Student: A cysteine lies on one of the target's helices, with an aspartate, a phenylalanine and an arginine from the binder gathered around it. The target is a carrier domain-containing protein from Xenorhabdus, possibly just one domain of it, and the binder is a nanobody.

Target: MAGVRLKNENEIKLDALCRYIMLLESMIKTTISIDENFLDVGGHSMIAIILNEKIKNEFNLIISMEKLYNSTLNETLMDAEYIKNHK

Starting binder: QVQLVESGGGLVQAGGSLRLSCAASGAISSFDFMTWFRQAPGKEREFVAAVRIRDGSTTYLPSVKGRFTISRDNAKNTVYLQMSSLKPEDTAVYYCGGLKRVGLNSPGGYYYWGQGTQVTVSS

Co-folded model of the target and the binder:
Amino acid sequence: MAGVRLKNENEIKLDALCRYIMLLESMIKTTISIDENFLDVGGHSMIAIILNEKIKNEFNLIISMEKLYNSTLNETLMDAEYIKNHK
Amino acid sequence: QVQLVESGGGLVQAGGSLRLSCAASGAISSFDFMTWFRQAPGKEREFVAAVRIRDGSTTYLPSVKGRFTISRDNAKNTVYLQMSSLKPEDTAVYYCGGLKRVGLNSPGGYYYWGQGTQVTVSS
Repeated sequence: MAGVRLKNENEIKLDALCRYIMLLESMIKTTISIDENFLDVGGHSMIAIILNEKIKNEFNLIISMEKLYNSTLNETLMDAEYIKNHK
Repeated sequence: QVQLVESGGGLVQAGGSLRLSCAASGAISSFDFMTWFRQAPGKEREFVAAVRIRDGSTTYLPSVKGRFTISRDNAKNTVYLQMSSLKPEDTAVYYCGGLKRVGLNSPGGYYYWGQGTQVTVSS
């Protein structure tokens, strides 16, 4: 019963948000809040390319670069586009 | 193995308030996020709110933002959902959840769920 059921899209996005933050923290070596902006915490285009591709492959989520640069990580991941018919 | 138990549900008139509690049997610091989801009969489970346990930061379903507040008390291993300005469409079973990731290379996190508490908002 526990642990074996279809994930809701928002569960996927929350998992991806957690994943994105963990990876970003490991690369930048600082603690990051979900309410911070990617660029403000030290993100740059190389990091964005690497992490956004990883999230797309792992979660079927497309992250908007415009949102990543201009809004919070929270808003960016929770507004990401889920690819329903991938594969 | 952590168990999550919700309480605080009940019947309330539209415009009223309720505070839901989620007691964990173990340390909530082991979770990355704790969450509230809700499910009305015949509908899919709907995300309501999440709190990041490490720093207390939050995210909300847009339709409840400004009306609901999620918070945590790490010392009591408890997460709360303060609900105000309740509407009939908020009627649902509310579930506490927790997201736990093992490491940087895991394929995905593990979700833990409580049994739910009924919230009924009458007009």

Tutor: That is target Cys18, numbering each chain sequentially rather than by an antibody scheme. Nearby, target Leu14 and Leu17 offer a hydrophobic surface, flanked by charged Glu11, Asp15 and Arg19. Every structure and binding effect here comes from computation, not experiment.

Student: In the binder's CDR2 loop, Thr59 hydrogen-bonds to target Asn74. Does p.Thr59Lys make the binder less sticky?

Tutor: Yes, it is predicted to be far less sticky, and no reliable binding pose emerges. A long, charged lysine probably cannot replace threonine's short-range hydroxyl contact. The starting design remains the current lead.

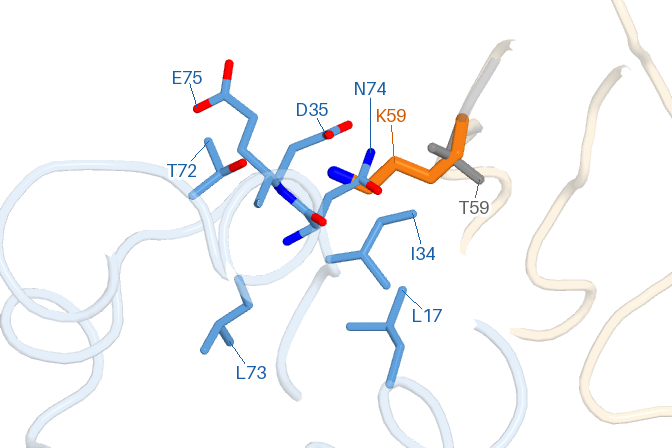
Binder p.Thr59Lys is laid onto the earlier pose near target Ile34, Asn74 and Glu75, with the old side chain gray, the new one orange and target residues blue. Here and below, any dashes link polar atoms that lie close in one sampled model; a bond that most other predictions lack is treated as absent in the text.

Student: In CDR3, Leu99 touches target Leu14 and Asp15; Leu104 touches target Met22 and Leu23, its backbone bonding to Arg19; and Tyr111 rests on target Glu11 and bonds to its backbone. Does p.Leu99Tyr + p.Leu104Val + p.Tyr111Met improve affinity?

Tutor: Yes, predicted affinity improves, and this mutant becomes the current lead. Tyr99 adds target Leu6, Cys18 and a hydrogen bond to Asp15, while Val104 has no lasting contact. Met111 lies against target Leu6 and Glu11 and pairs backbones with Val4. Engaging the target's N-terminal loop may help, but this mutant alone cannot apportion credit.

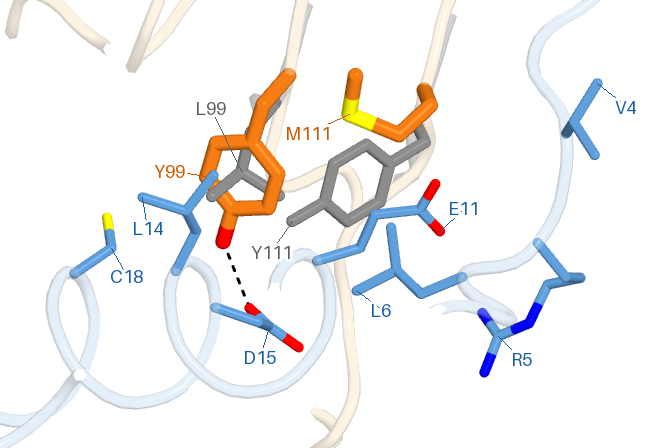
Binder p.Leu99Tyr + p.Tyr111Met is shown with target Val4, Leu6, Glu11, Leu14 and Asp15.

Student: Ser57 in CDR2 touches target Ile34. In CDR3, Tyr110 covers target Gly3, Val4 and Arg5, and Tyr112 covers target Ala2 and Gly3. Is p.Ser57Ile + p.Tyr110Asp + p.Tyr112Phe an upgrade or a downgrade?

Tutor: A large predicted downgrade, with no trustworthy pose. Aspartate may lack the surface to cover that loop, or isoleucine may crowd target Ile34; the effects cannot be separated.

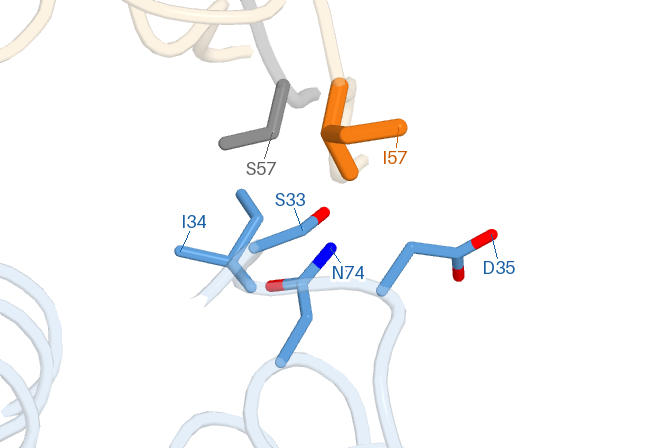
Binder p.Ser57Ile is shown with target Ser33, Ile34, Asp35 and Asn74.

Student: Binder Tyr99 touches target Leu6, Leu14 and Cys18 and hydrogen-bonds to Asp15. Should I expect the reversal, p.Tyr99Leu, to leave binding intact or change it?

Tutor: Change it for the better, in the model. Leucine gives up that bond and target Cys18 but keeps Leu6, Leu14 and Asp15. Binder Ala50 regains target Leu14, and binder Thr59 its bond to target Asn74. Leucine probably fits this hydrophobic patch more easily. This becomes the current lead, so p.Leu104Val + p.Tyr111Met together account for the gain over the start.

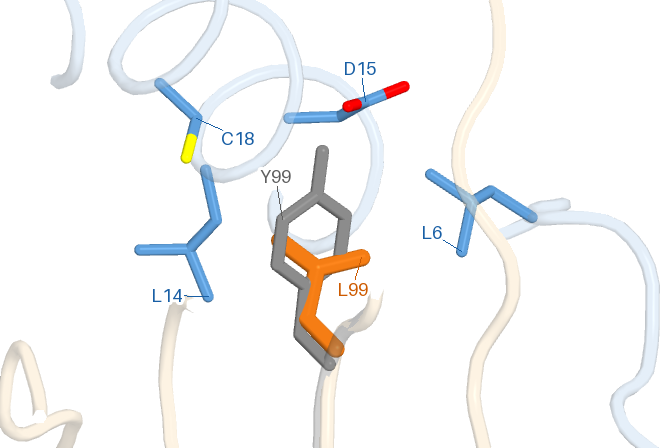
Binder p.Tyr99Leu is shown with target Leu6, Leu14, Asp15 and Cys18.

Student: Arg101 in CDR3 forms a salt bridge with target Asp15 and touches Cys18 and Arg19. Would p.Arg101Ser help or hurt the interaction?

Tutor: Neither, really, by prediction. Serine hydrogen-bonds to target Asp15 and still touches Cys18, though a backbone bond from binder Val104 to target Arg19 goes. Relief from repulsion by Arg19 may offset the lost salt bridge. The current lead keeps Arg101.

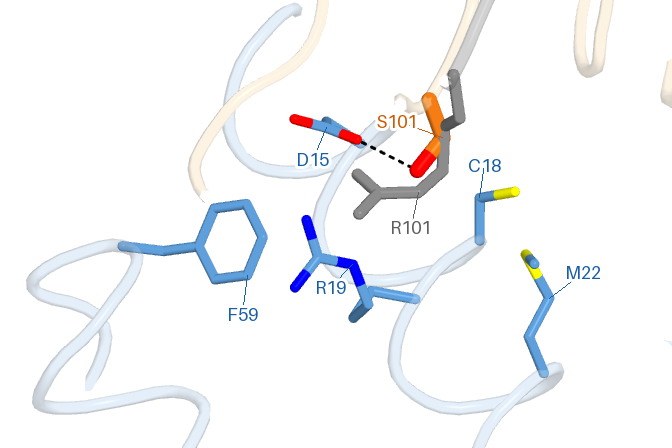
Binder p.Arg101Ser is shown with target Asp15, Cys18 and Arg19.

Student: Thr35 in CDR1 grazes target Leu14, while binder Ser57 and Thr59 meet target Ile34 and Asn74, respectively. Is the p.Thr35Val + p.Ser57Ala + p.Thr59Arg mutant less sticky?

Tutor: Yes, much less sticky as modelled, without a dependable pose. Arg59 is a plausible culprit, since it resembles the earlier lysine, but the other substitutions may contribute.

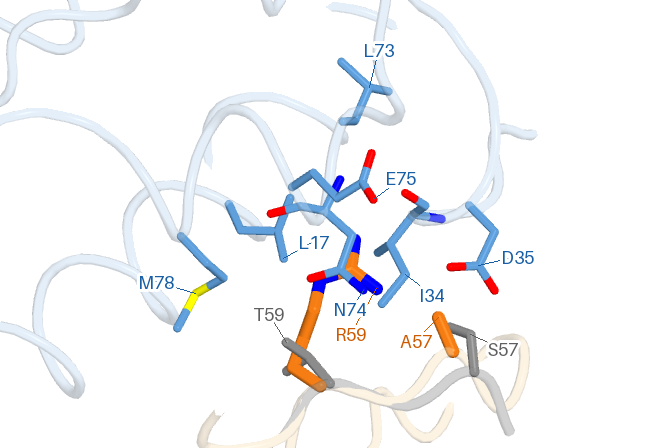
Binder p.Ser57Ala + p.Thr59Arg is laid onto the earlier pose near target Ile34, Asp35 and Asn74.

Student: Arg54 in CDR2 forms a salt bridge with target Glu25, binder Arg101 another with target Asp15, and binder Met111 contacts target Val4, Leu6 and Glu11. Does p.Arg54Ser + p.Arg101Gly + p.Met111Phe improve affinity?

Tutor: No, computed affinity drops sharply, and the binder cannot be placed with confidence. Removing both salt bridges, loosening CDR3 with glycine and introducing a rigid ring could each play a part.

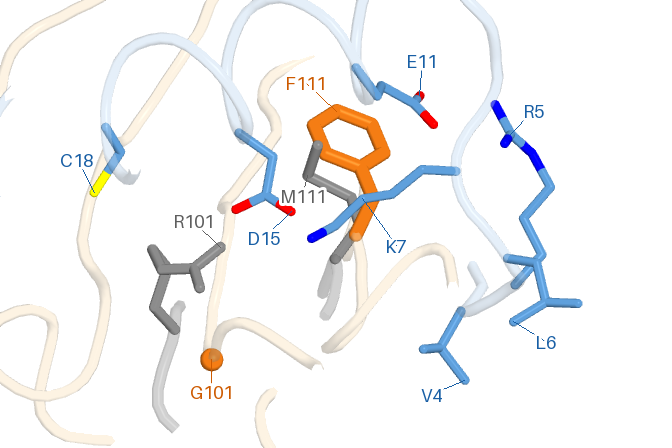
Binder p.Arg101Gly + p.Met111Phe is shown with target Val4, Leu6, Glu11, Asp15 and Cys18.

Student: Binder Ser57 still sits against target Ile34. Is p.Ser57Gly alone an upgrade or a downgrade?

Tutor: A predicted upgrade, and it joins the current lead. Glycine only brushes target Ile34 and Asp35. However, binder Arg52 now packs against target Ile21 and Ile34, giving up its salt bridge to Glu25, and binder Asp55 reaches target Ser33. Removing the side chain seemingly lets the neighbouring CDR2 residues settle closer.

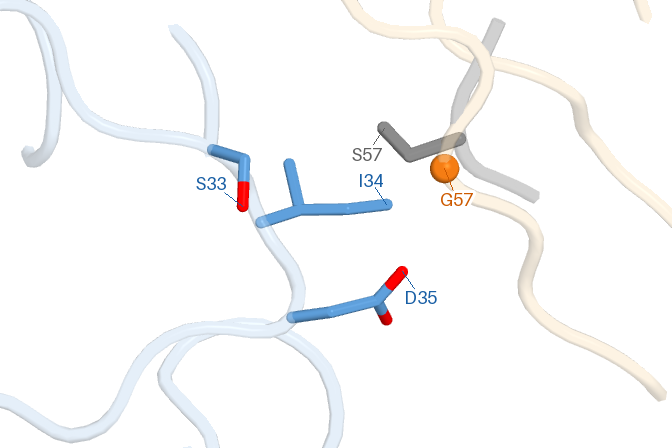
Binder p.Ser57Gly is shown with target Ser33, Ile34 and Asp35.

Student: The backbone of Gly109 in CDR3 hydrogen-bonds to target Asp15. Should p.Gly109Glu leave binding intact or change it?

Tutor: Change it, much for the worse, the prediction says. Glu109 holds no steady contact, and binder Leu99 and Tyr110 lose target Leu6 and Gly3, respectively. Target Asp15 probably repels the new carboxylate, and the loop may also need glycine's flexibility.

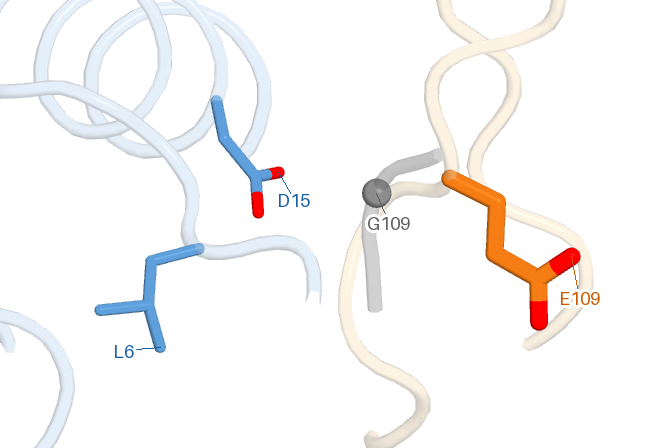
Binder p.Gly109Glu is shown with target Leu6 and Asp15.

Student: Binder Arg52 touches target Ile21 and Ile34 and bonds to the backbone of Ile32, while binder Arg101 and Gly109 both hold target Asp15. Would p.Arg52Phe + p.Arg101Leu + p.Gly109Phe help or hurt?

Tutor: It is predicted to hurt badly, leaving no convincing pose. Hydrophobic side chains cannot reproduce the arginines' polar bonds, and a ring may not fit where glycine sits, but no single cause is isolated.

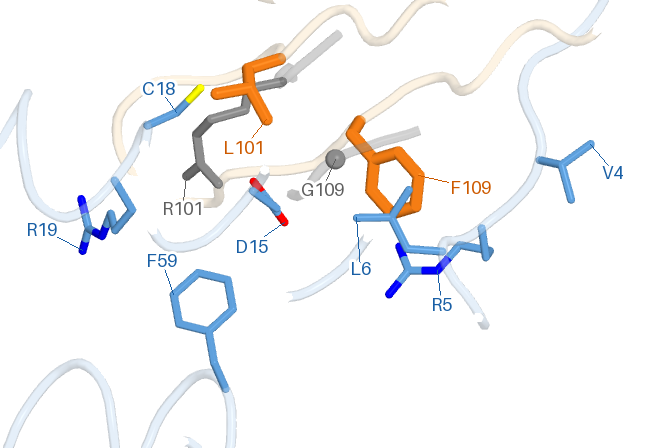
Binder p.Arg101Leu + p.Gly109Phe is laid onto the earlier pose near target Leu6, Asp15, Cys18 and Arg19.

Student: Asp55 in CDR2 touches target Ser33 and hydrogen-bonds to the backbone of Ile34. Does p.Asp55Asn make the binder less sticky?

Tutor: Yes, far less sticky in the model. Asparagine shifts to target Thr31 and the backbone of Ile32, and binder Arg52 returns to target Glu25. Despite their similar shapes, aspartate is a stronger acceptor for a backbone NH, which may be what positions this loop.

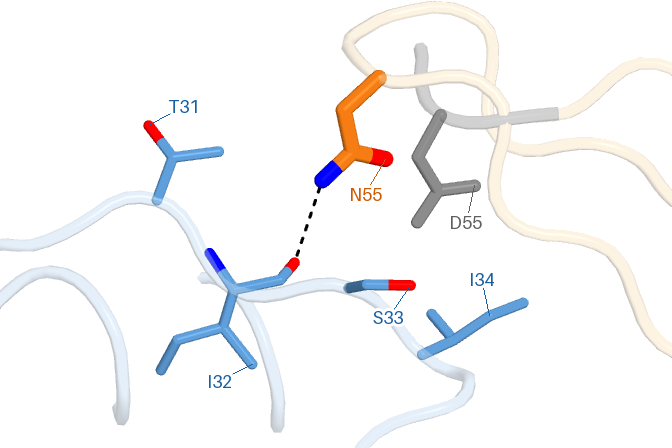
Binder p.Asp55Asn is shown with target Thr31, Ile32, Ser33 and Ile34.

Student: Phe33 in CDR1 lies across target Leu14, Leu17 and Cys18. Does p.Phe33Asp improve affinity?

Tutor: No, expected affinity falls steeply, and the pose becomes uncertain. The likely cost is losing the ring's packing and putting a charge, which prefers water, against a hydrophobic surface.

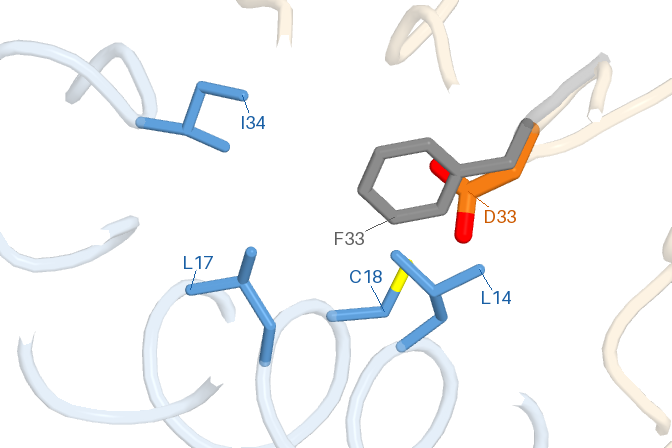
Binder p.Phe33Asp is shown with target Leu14, Leu17, Cys18 and Ile34.

Student: Binder Met111 pairs backbones with target Val4 and rests on Glu11. Is p.Met111Val an upgrade or a downgrade?

Tutor: A large computed downgrade. Valine touches target Lys7 and Glu11, but the bond to Val4 disappears, as do the contacts of binder Leu99 and Tyr110 with target Leu6 and Gly3. Branching close to the backbone may disturb how CDR3 meets that loop.

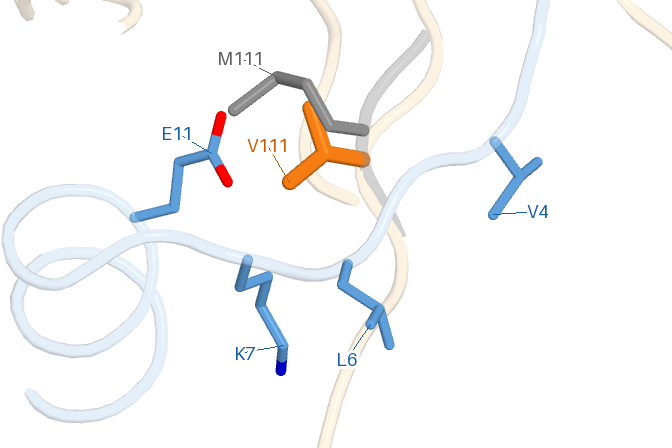
Binder p.Met111Val is shown with target Val4, Leu6, Lys7 and Glu11.

Student: Ala50 in CDR2 touches target Leu14. Should I expect p.Ala50Ser to leave binding intact or change it?

Tutor: Change it, and predicted binding is far worse. Serine still touches target Leu14, but contacts with target Gly3, Leu6 and Asn8 are lost elsewhere. Burying a hydroxyl against leucine may be costly, though the local contacts do not explain so large a drop.

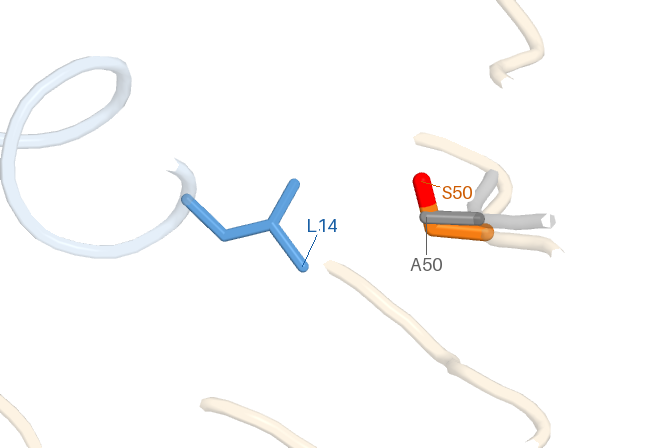
Binder p.Ala50Ser is shown with target Leu14.

Student: Binder Ala50 and Gly109 meet target Leu14 and Asp15, and binder Tyr110 covers target Gly3 through Arg5, hydrogen-bonding to the last. Would p.Ala50Lys + p.Gly109Lys + p.Tyr110Ile help or hurt?

Tutor: Hurt, severely, by prediction, with no credible pose. Lysines may overfill spaces suited to tiny residues, and isoleucine lacks tyrosine's ring and hydroxyl. Their shares are unknown.

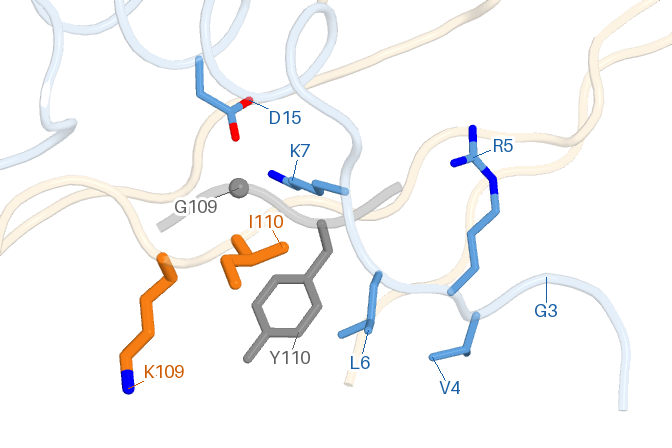
Binder p.Gly109Lys + p.Tyr110Ile is shown with target Gly3, Val4, Arg5 and Asp15.

Student: Binder Thr59 still hydrogen-bonds to target Asn74. With p.Thr59Glu, does the binder become less sticky?

Tutor: Yes, it is modelled as far less sticky, with no settled pose. Glutamate fares like lysine, suggesting that this position dislikes long, charged side chains of either sign.

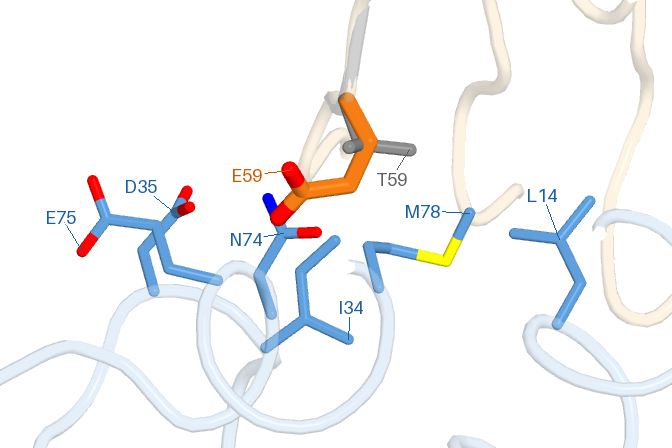
Binder p.Thr59Glu is laid onto the earlier pose near target Ile34, Asn74 and Glu75.

Student: Which design comes out best overall?

Tutor: The one carrying p.Ser57Gly + p.Leu104Val + p.Tyr111Met. Its predicted binding is far better than the starting design's, and its interface is modelled with confidence.

Final binder: QVQLVESGGGLVQAGGSLRLSCAASGAISSFDFMTWFRQAPGKEREFVAAVRIRDGGTTYLPSVKGRFTISRDNAKNTVYLQMSSLKPEDTAVYYCGGLKRVGVNSPGGYMYWGQGTQVTVSS

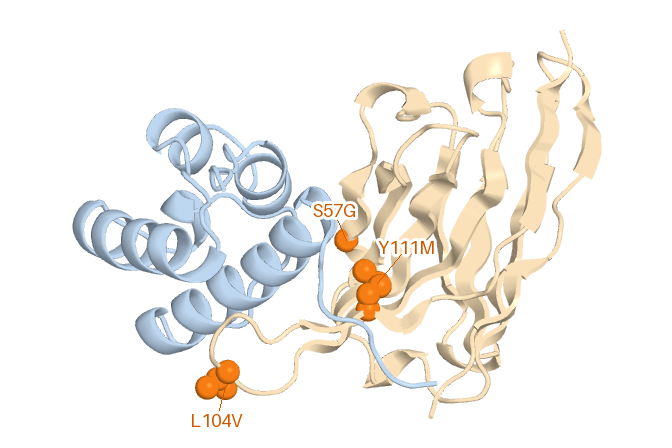
The whole final complex is shown with the target pale blue, the binder pale orange and side chains that differ from the start as orange spheres.

Student: So what does this target want from a binder?

Tutor: The predictions favor a nonpolar centre over target Leu14: an aromatic Phe33, a small Ala50, and leucine rather than tyrosine at binder position 99. Beside target Asp15 they favor binder Gly109, while position 101 accepts arginine or serine, both able to bond to that aspartate.

At one edge, they favor binder Tyr110, Met111 and Tyr112 lying along the target's N-terminal loop, with the backbone bond to target Val4 preserved, although the tyrosines are never tested alone and Met111 arrives together with Val104. At the other, they favor a close-fitting CDR2, with Asp55 on the backbone of target Ile34, Gly57 leaving room, and a short, polar Thr59 meeting target Asn74.

They disfavor polar groups in the hydrophobic centre, long charged side chains at binder positions 59 and 109, valine at 111, and even the modest change to asparagine at 55.